Q: The target is the transcriptional regulatory protein pdtaR from Candidatus Aminicenantes bacterium ADurb.Bin147.

Target sequence: MTEAAGRPLILIVEDEIIIAMEIQVRLESAGFAVCGLASSGEKAITLAREKNPDLVLMDITLKGPLDGLETAGRIQAEKSIPVIFLSATDDEAVLRRIREARLGLSLAKPFKEADLIAAVRVSLGL

Starting nanobody, numbered sequentially rather than by an antibody scheme: DVQLVESGGGLVQPGGSLRLSCAASESIAHISLLAWYRQGPGEQRELVAVISYLDRTYYADSVKGRFTISRDNAKNMVYLLMSNLRPEDTAVYYCNRLGGEPWGQGTQVTVSS

A model of the two together, with the target as the first chain:
């Protein structure tokens, strides 16, 4: 975990590149650094291992064999990195799974910039 | 599925204090992020405060140091303690999951001399 001298480092996991880049701009404008954009669960695991982010923003729905919940579980099996899940729905069953397994926090899509920044600050203890 | 009902608003003088309450229809112990928002006359709804299920908090700059969000899981309640109120704090206040829908009726806070 970086101290006050460094910008918190965030990994964005989102398969829609335009959306991922928009999130990156908003986070960087708010004082965070983005260490990578991962378009799949497999890439996210690799980048988390290589870049040691302070936080992962994880779209629950990812293309490919690993969904966001499984991806987060694999990352967290290696390192204690907080995760914020981005959910396209208020699917209570999915949200309950996240809470019960203590996988992370969740933020519903669509979200406003202020809500995203608040979720990130809360997750990081800032 | 959780229903959140706001209460505790009212008319206060500048510099006064007020505590808003938010009653949940079921357990809030594991709700990831709970928030208070407000909407002033002719304005967009804005985020005021957030609390996580681990009791970490975030405040908008306009209220930082004056407002305190808290939660009582045993009573399924979320609170917003507002101190040193100003006329610009006049708004309808809403409680919800962060980024959530639908919105409740809210509770009116009016700060007027």
């Amino acid at each position: 975990m970086t101290e006050a001298a460094g910008r918190p480092l965030i990994l964005i996991v989102e398969d829609e590149i335009i959306i991922a880049m928009e999130i990156q701009v908003r986070l960087e404008s708010a004082g965070f650094a983005v260490c990578g954009l991962a378009s799949s669960g497999e890439k996210a695991i690799t980048l988390a291992r290589e870049k040691n982010p302070d936080l992962v923003l994880m779209d629950i729905t990812l293309k490919g064999p690993l969904d966001g919940l499984e991806t987060a579980g694999r990352i967290q099996a290696e390192k204690s990195i907080p995760v914020i899940f981005l959910s396209a729905t208020d699917d209570e069953a999915v949200l309950r799974r996240i809470r019960e397994a203590r996988l992370g926090l969740s933020l519903a899509k669509p979200f406003k910039e202020a809500d995203l920044i608040a979720a990130v600050r809360v997750s990081l203890g800032l | 599925d959780v229903q959140l009902v706001e209460s505790g608003g009212g008319l206060v003088q500048p510099g006064g204090s007020l505590r808003l309450s938010c009653a949940a229809s079921e357990s809030i112990a594991h709700i990831s992020l709970l928030a208070w928002y407000r909407q002033g006359p002719g304005e967009q709804r804005e985020l005021v405060a957030v609390i996580s299920y681990l009791d970490r908090t975030y405040y908008a700059d306009s209220v930082k140091g004056r407002f305190t969000i808290s939660r009582d899981n045993a009573k399924n309640m979320v609170y917003l303690l507002m101190s040193n109120l100003r006329p610009e704090d006049t708004a309808v206040y809403y409680c919800n999951r962060l980024g959530g829908e639908p919105w409740g009726q809210g509770t009116q806070v009016t700060v007027s001399s």

A: Every structure and binding outcome here is a prediction, with no measurement behind it.

Q: In the binder's CDR2, S52 only grazes target V122. Does S52→R weaken or strengthen binding?

A: It weakens predicted binding sharply. The mutant has no reliable pose, so contacts cannot explain the loss, though a long, charged arginine may not fit beside V122. The starting design remains the parent, the best design so far.

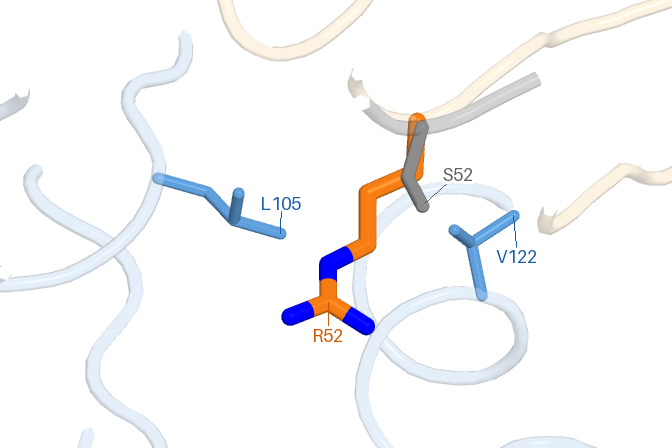
S52→R near target L105 and V122, with the old side chain gray, the new one orange and target residues blue. Only one of the repeated predictions is pictured each time, with dashes for its possible hydrogen bonds; the text counts only contacts that most of the models share.

Q: Binder S32, in CDR1, rests against target L105 and hydrogen-bonds to the S106 backbone. L98, in CDR3, contacts target L107, D115 and A119. How does S32→D with L98→F look for binding?

A: Poor; predicted binding deteriorates greatly, and no convincing complex emerges. Phenylalanine may be too bulky for the leucine's space, but the two replacements are not separated here. The parent stays.

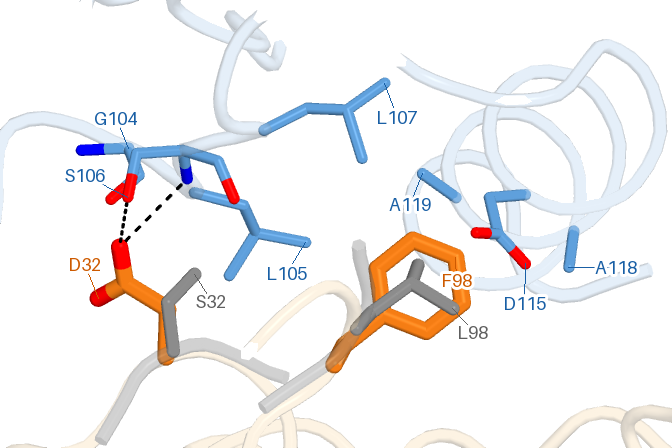
S32→D and L98→F with target L105, S106, L107, D115 and A119.

Q: Binder L33, in CDR1, touches target L105, A119 and V122, while G99, in CDR3, skims target D115. Should a mutant combining S32→D, L33→F and G99→S bind worse than the parent?

A: No, it is predicted to bind better and becomes the parent. D32 keeps the serine's contacts and adds a hydrogen bond to target S106. F33 keeps the leucine's partners and also reaches S106. S99 meets target F111 and hydrogen-bonds to D115, and binder R56 picks up target G125. Fuller packing and extra hydrogen bonds plausibly share the credit. Since D32 is acceptable here, suspicion for the previous loss shifts toward L98→F.

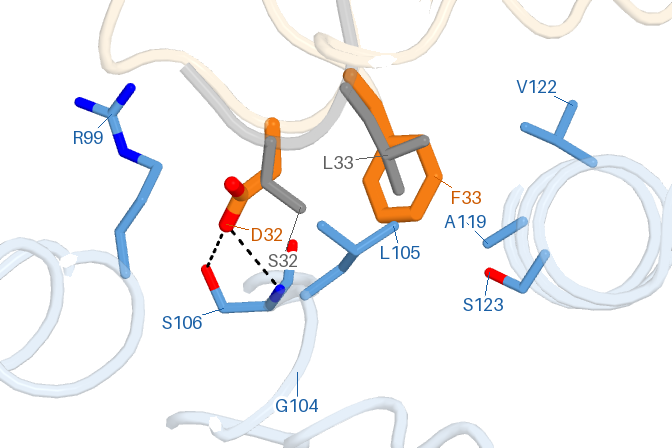
S32→D and L33→F with target L105, S106, A119 and V122.

Q: In CDR2, binder S52 still grazes target V122, and Y58 lies against target A118, R121 and V122. Is binding impaired by S52→D with Y58→V?

A: Not at all; predicted binding is enhanced, and both are carried forward. D52 now sits firmly against V122, and the smaller V58 retains the tyrosine's partners. Binder R56 trades contact with target G125 for S123, while binder V50 leaves V122. CDR2 may settle more comfortably against this helix, though neither replacement can be credited alone.

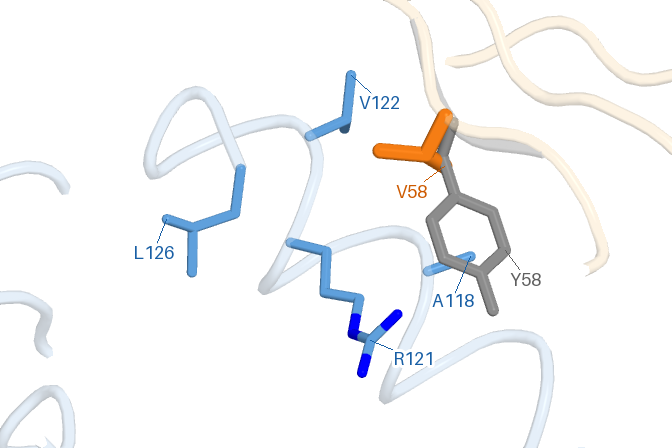
Y58→V with target A118, R121, V122 and L126.

Q: Binder V58 covers target A118, R121 and V122, and L98 covers target L107, D115 and A119. Does the mutant with V58→W and L98→N hold on more tightly?

A: Seemingly not; its modelled grip loosens, so the parent is kept. The binder shifts, with W58 leaving A118 to touch target L126 and hydrogen-bond to its backbone. N98 only brushes target S106 and D115. Binder F33 swaps target S106 and V122 for D115 and A118, and binder H30 loses target R99. A larger ring at one end and the loss of a hydrophobic anchor at the other may pull the interface out of register.

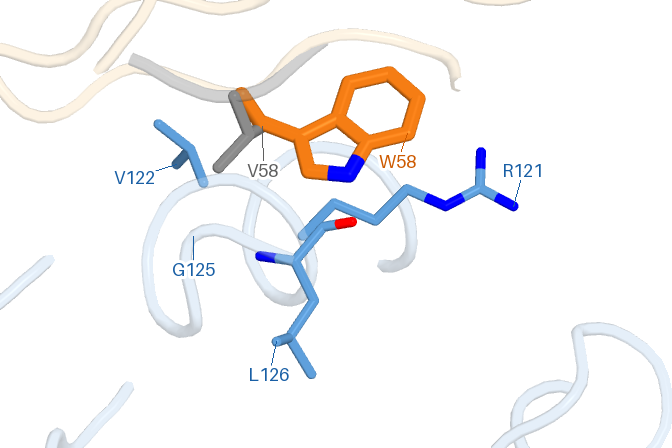
V58→W with target R121, V122, G125 and L126, the parent overlaid on the mutant's pose.

Q: Binder D52 touches target V122, L98 touches target L107, D115 and A119, and S99 meets target F111 and bonds to D115. How do D52→Q, L98→I and S99→V together change affinity?

A: They probably lower it a great deal, and the prediction offers no trustworthy pose to show why. Valine lacks serine's hydroxyl, and neighboring beta-branched residues could strain CDR3, but the longer glutamine might also be responsible. None is kept.

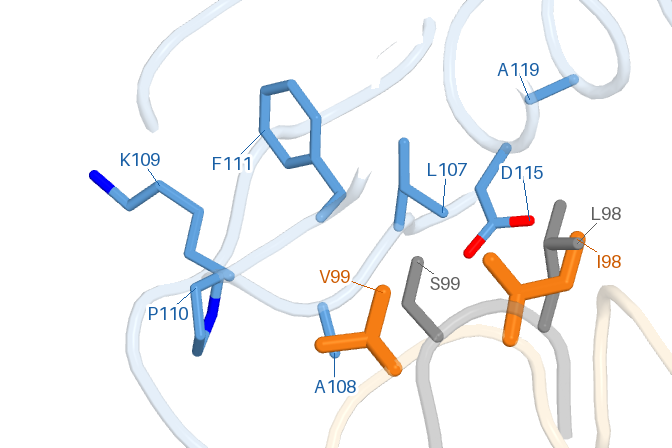
L98→I and S99→V, overlaid on the parent's pose, with target L107, F111, D115 and A119.

Q: Binder Y53, in CDR2, leans on target L105, and L98 sits among target L107, D115 and A119. Does Y53→E with L98→R weaken or strengthen binding?

A: It weakens computed binding severely, and the parent stands. The binder cannot be placed with confidence. Both replacements bring charge to largely hydrophobic contacts, where shedding water is probably costly, even with the acidic D115 nearby.

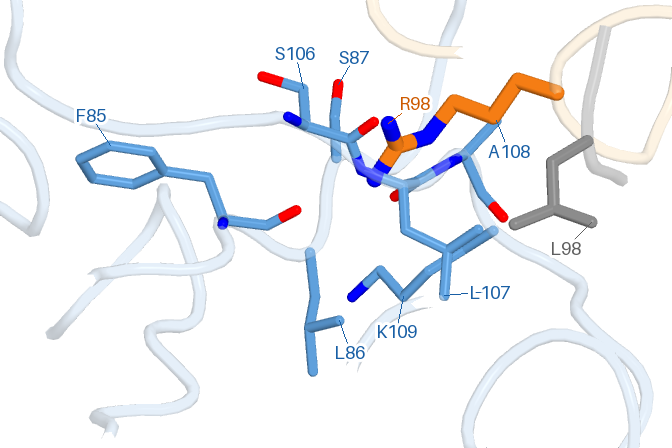
L98→R, overlaid on the parent's pose, with target F85, S87, L107 and A108.

Q: Binder E101, in CDR3, has no lasting contact with the target. How does E101→G look for binding?

A: Unremarkable, with predicted binding about unchanged, so it is not adopted. G101 makes no steady contact either, which probably explains the tolerance. Nearby, binder S99 gives up its hydrogen bond to target D115 for one to the A108 backbone and gains contact with L107.

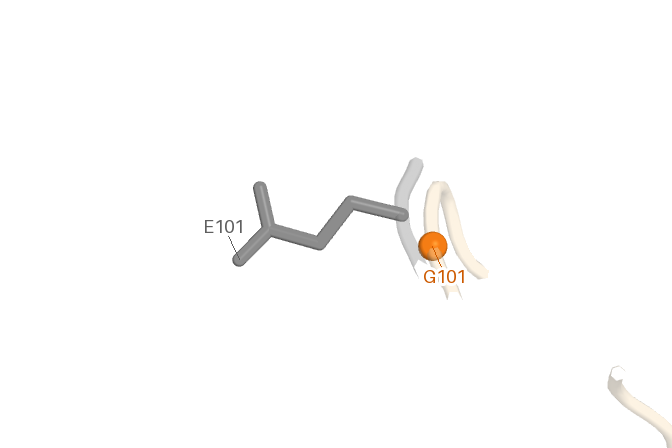
E101→G, with no target residue close enough to draw.

Q: Binder L54, in CDR2, also lacks a steady target contact. Should the L54→Y mutant bind worse than the parent?

A: No, it is expected to bind better, and it becomes the parent. Y54 reaches target L105, and binder D52 now touches that leucine too. The ring probably helps enclose a hydrophobic side chain already flanked by binder F33 and Y53. The gain comes despite binder framework residue K64 approaching target R121, which is also positive.

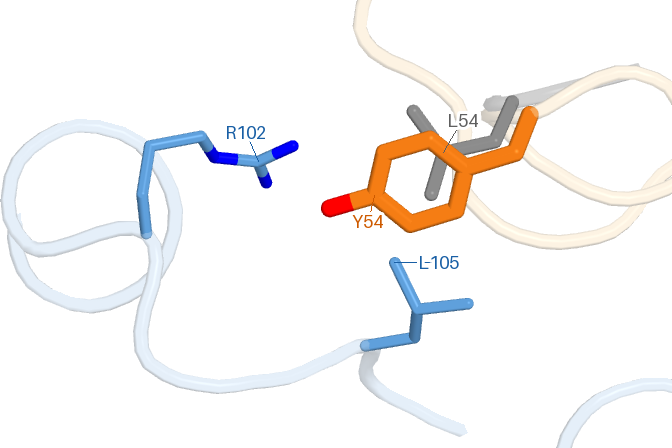
L54→Y with target R102 and L105.

Q: Binder S99 contacts target F111 and hydrogen-bonds to D115. Is binding impaired by S99→D?

A: Yes, it is impaired in the prediction, so serine stays. D99 touches F111 and D115, hydrogen-bonds to the target's K112 backbone, and bonds to D115 through its own backbone. However, it puts a negative charge beside D115, and that repulsion probably outweighs the added contacts. Binder R56 also loses a hydrogen bond to the target's V122 backbone.

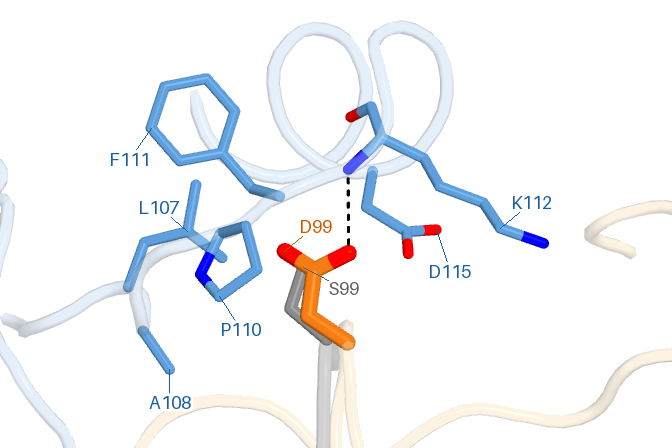
S99→D with target F111, K112 and D115.

Q: Binder D32 rests on target L105 and hydrogen-bonds to both the backbone and side chain of S106. Does the D32→T mutant hold on more tightly?

A: Seemingly not; its predicted grip loosens drastically, and aspartate is retained. T32 keeps the L105 contact and the backbone bond but loses the bond to the S106 side chain. Binder Y53 and Y54 also come away from L105. This suggests that D32 both supplies a polar contact and helps position CDR2 against the target.

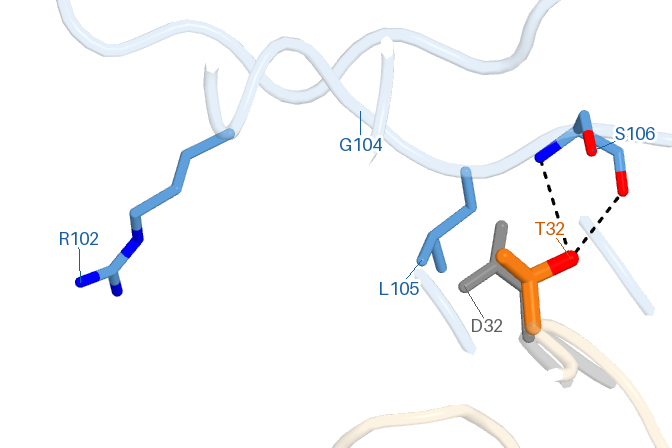
D32→T with target R102, G104, L105 and S106.

Q: Binder D32 and F33 share target L105 and S106, F33 also reaches A119 and V122, and binder L98 meets target L107, D115 and A119. How do D32→F, F33→N and L98→F change affinity?

A: They probably lower it steeply, with no dependable pose predicted, so the parent is unchanged. The likely costs are losing aspartate's side-chain hydrogen bonding, making a central hydrophobic contact polar and crowding position 98. Their shares cannot be separated.

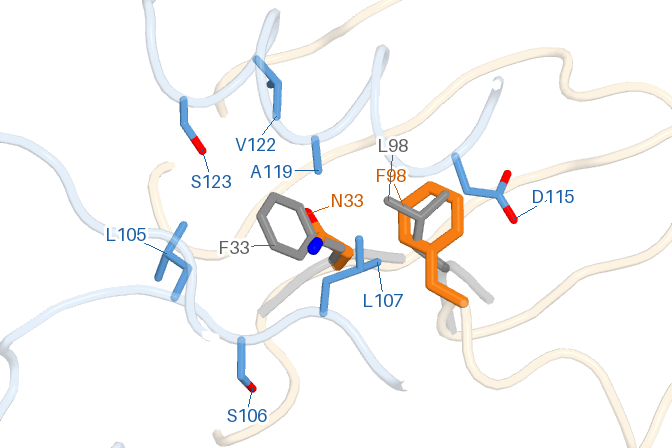
F33→N and L98→F, overlaid on the parent's pose, with target L105, L107, A119 and V122.

Q: Binder D32 bonds to target S106, and both it and Y53 touch target L105. Does D32→T with Y53→L weaken or strengthen binding?

A: It weakens modelled binding greatly, and neither is kept. The pose moves, leaving T32 with only glancing contact at target L107 and D115, and L53 with nothing steady. Binder Y37 no longer packs against D115, and R56 loses its bond to the target's V122 backbone. D32→T is already very damaging alone, so this says little about leucine at 53.

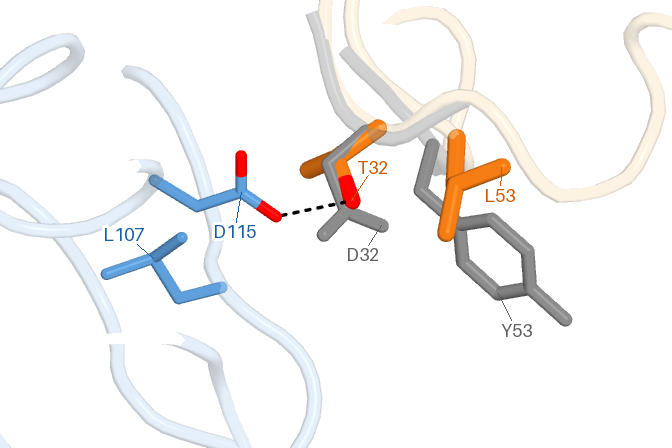
D32→T and Y53→L with target L107 and D115, the parent overlaid on the mutant's pose.

Q: Binder Y53 contacts target L105, while R56, also in CDR2, lies along target V122 and S123 and hydrogen-bonds to their backbones. How does Y53→F with R56→E look for binding?

A: Poor; predicted binding falls a long way, without a credible pose, and the parent stays. Phenylalanine preserves the ring, so R56→E is the likelier cause, though it is not isolated. Arginine can donate hydrogen bonds to backbone carbonyls at the end of a helix, whereas glutamate would tend to repel them.

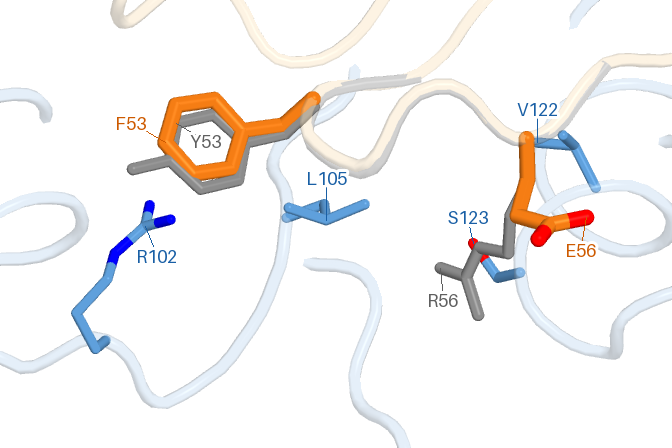
Y53→F and R56→E, overlaid on the parent's pose, with target R102, L105, V122 and S123.

Q: Binder D52, Y53 and Y54 all touch target L105, and D52 also touches V122. Should a mutant with D52→N, Y53→T and Y54→G bind worse than the parent?

A: Yes, it is predicted to bind worse and is set aside. N52 keeps only V122, T53 hardly reaches L105, and G54 has no stable contact. Binder R56 gains target G125 but loses its V122 backbone bond and its packing against S123. Removing both rings probably leaves L105 poorly covered.

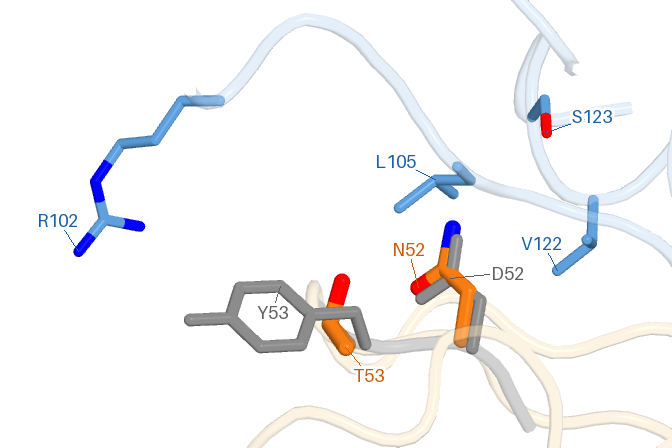
D52→N and Y53→T with target R102, L105, V122 and S123.

Q: Binder D52 bridges target L105 and V122. Is binding impaired by D52→N alone?

A: No, predicted binding is about preserved, and the parent remains. N52 keeps both contacts, although binder R56 again loses its V122 backbone bond and S123 packing. Size therefore seems to matter more than negative charge at 52, and the previous loss probably comes from the changes at 53 and 54.

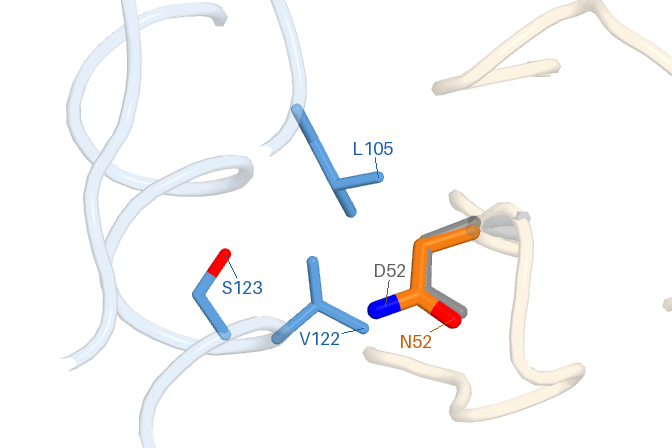
D52→N with target L105, V122 and S123.

Q: Which design comes out best overall?

A: The one carrying S32→D, L33→F, S52→D, L54→Y, Y58→V and G99→S. It is predicted to bind far better than the start, with a confidently modelled interface.

Its sequence is: DVQLVESGGGLVQPGGSLRLSCAASESIAHIDFLAWYRQGPGEQRELVAVIDYYDRTVYADSVKGRFTISRDNAKNMVYLLMSNLRPEDTAVYYCNRLSGEPWGQGTQVTVSS

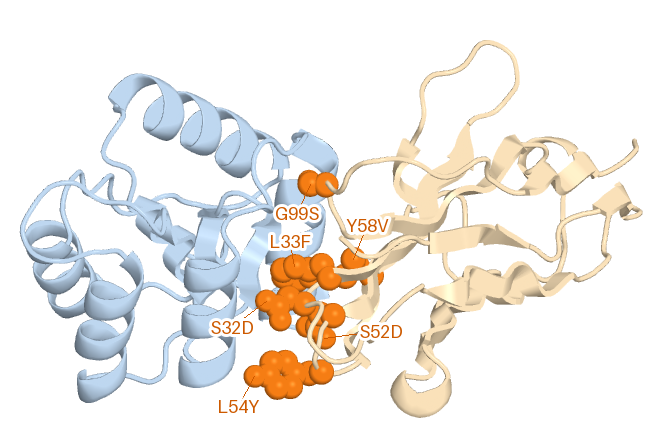
The final complex, with the target pale blue, the binder pale orange and side chains that differ from the start as orange spheres.

Q: What does this target want from a binder?

A: The predictions favor covering the target's L105–L107 strand and D115–S123 helix with hydrophobic side chains, supported by well-placed hydrogen bonds. In the binder, that means aspartate at 32 for target S106, phenylalanine at 33 between strand and helix, and aromatic rings at 53 and 54 around target L105. Along the helix, they favor a compact aspartate or asparagine at 52, arginine at 56 and valine at 58. Leucine at 98 spans strand and helix, while the hydroxyls of S99 and framework Y37 bond to target D115.

They disfavor threonine at 32, arginine at 52 and aspartate at 99. Glutamate at 56 and replacing L98 also look risky, although that evidence comes only from mutants with several replacements.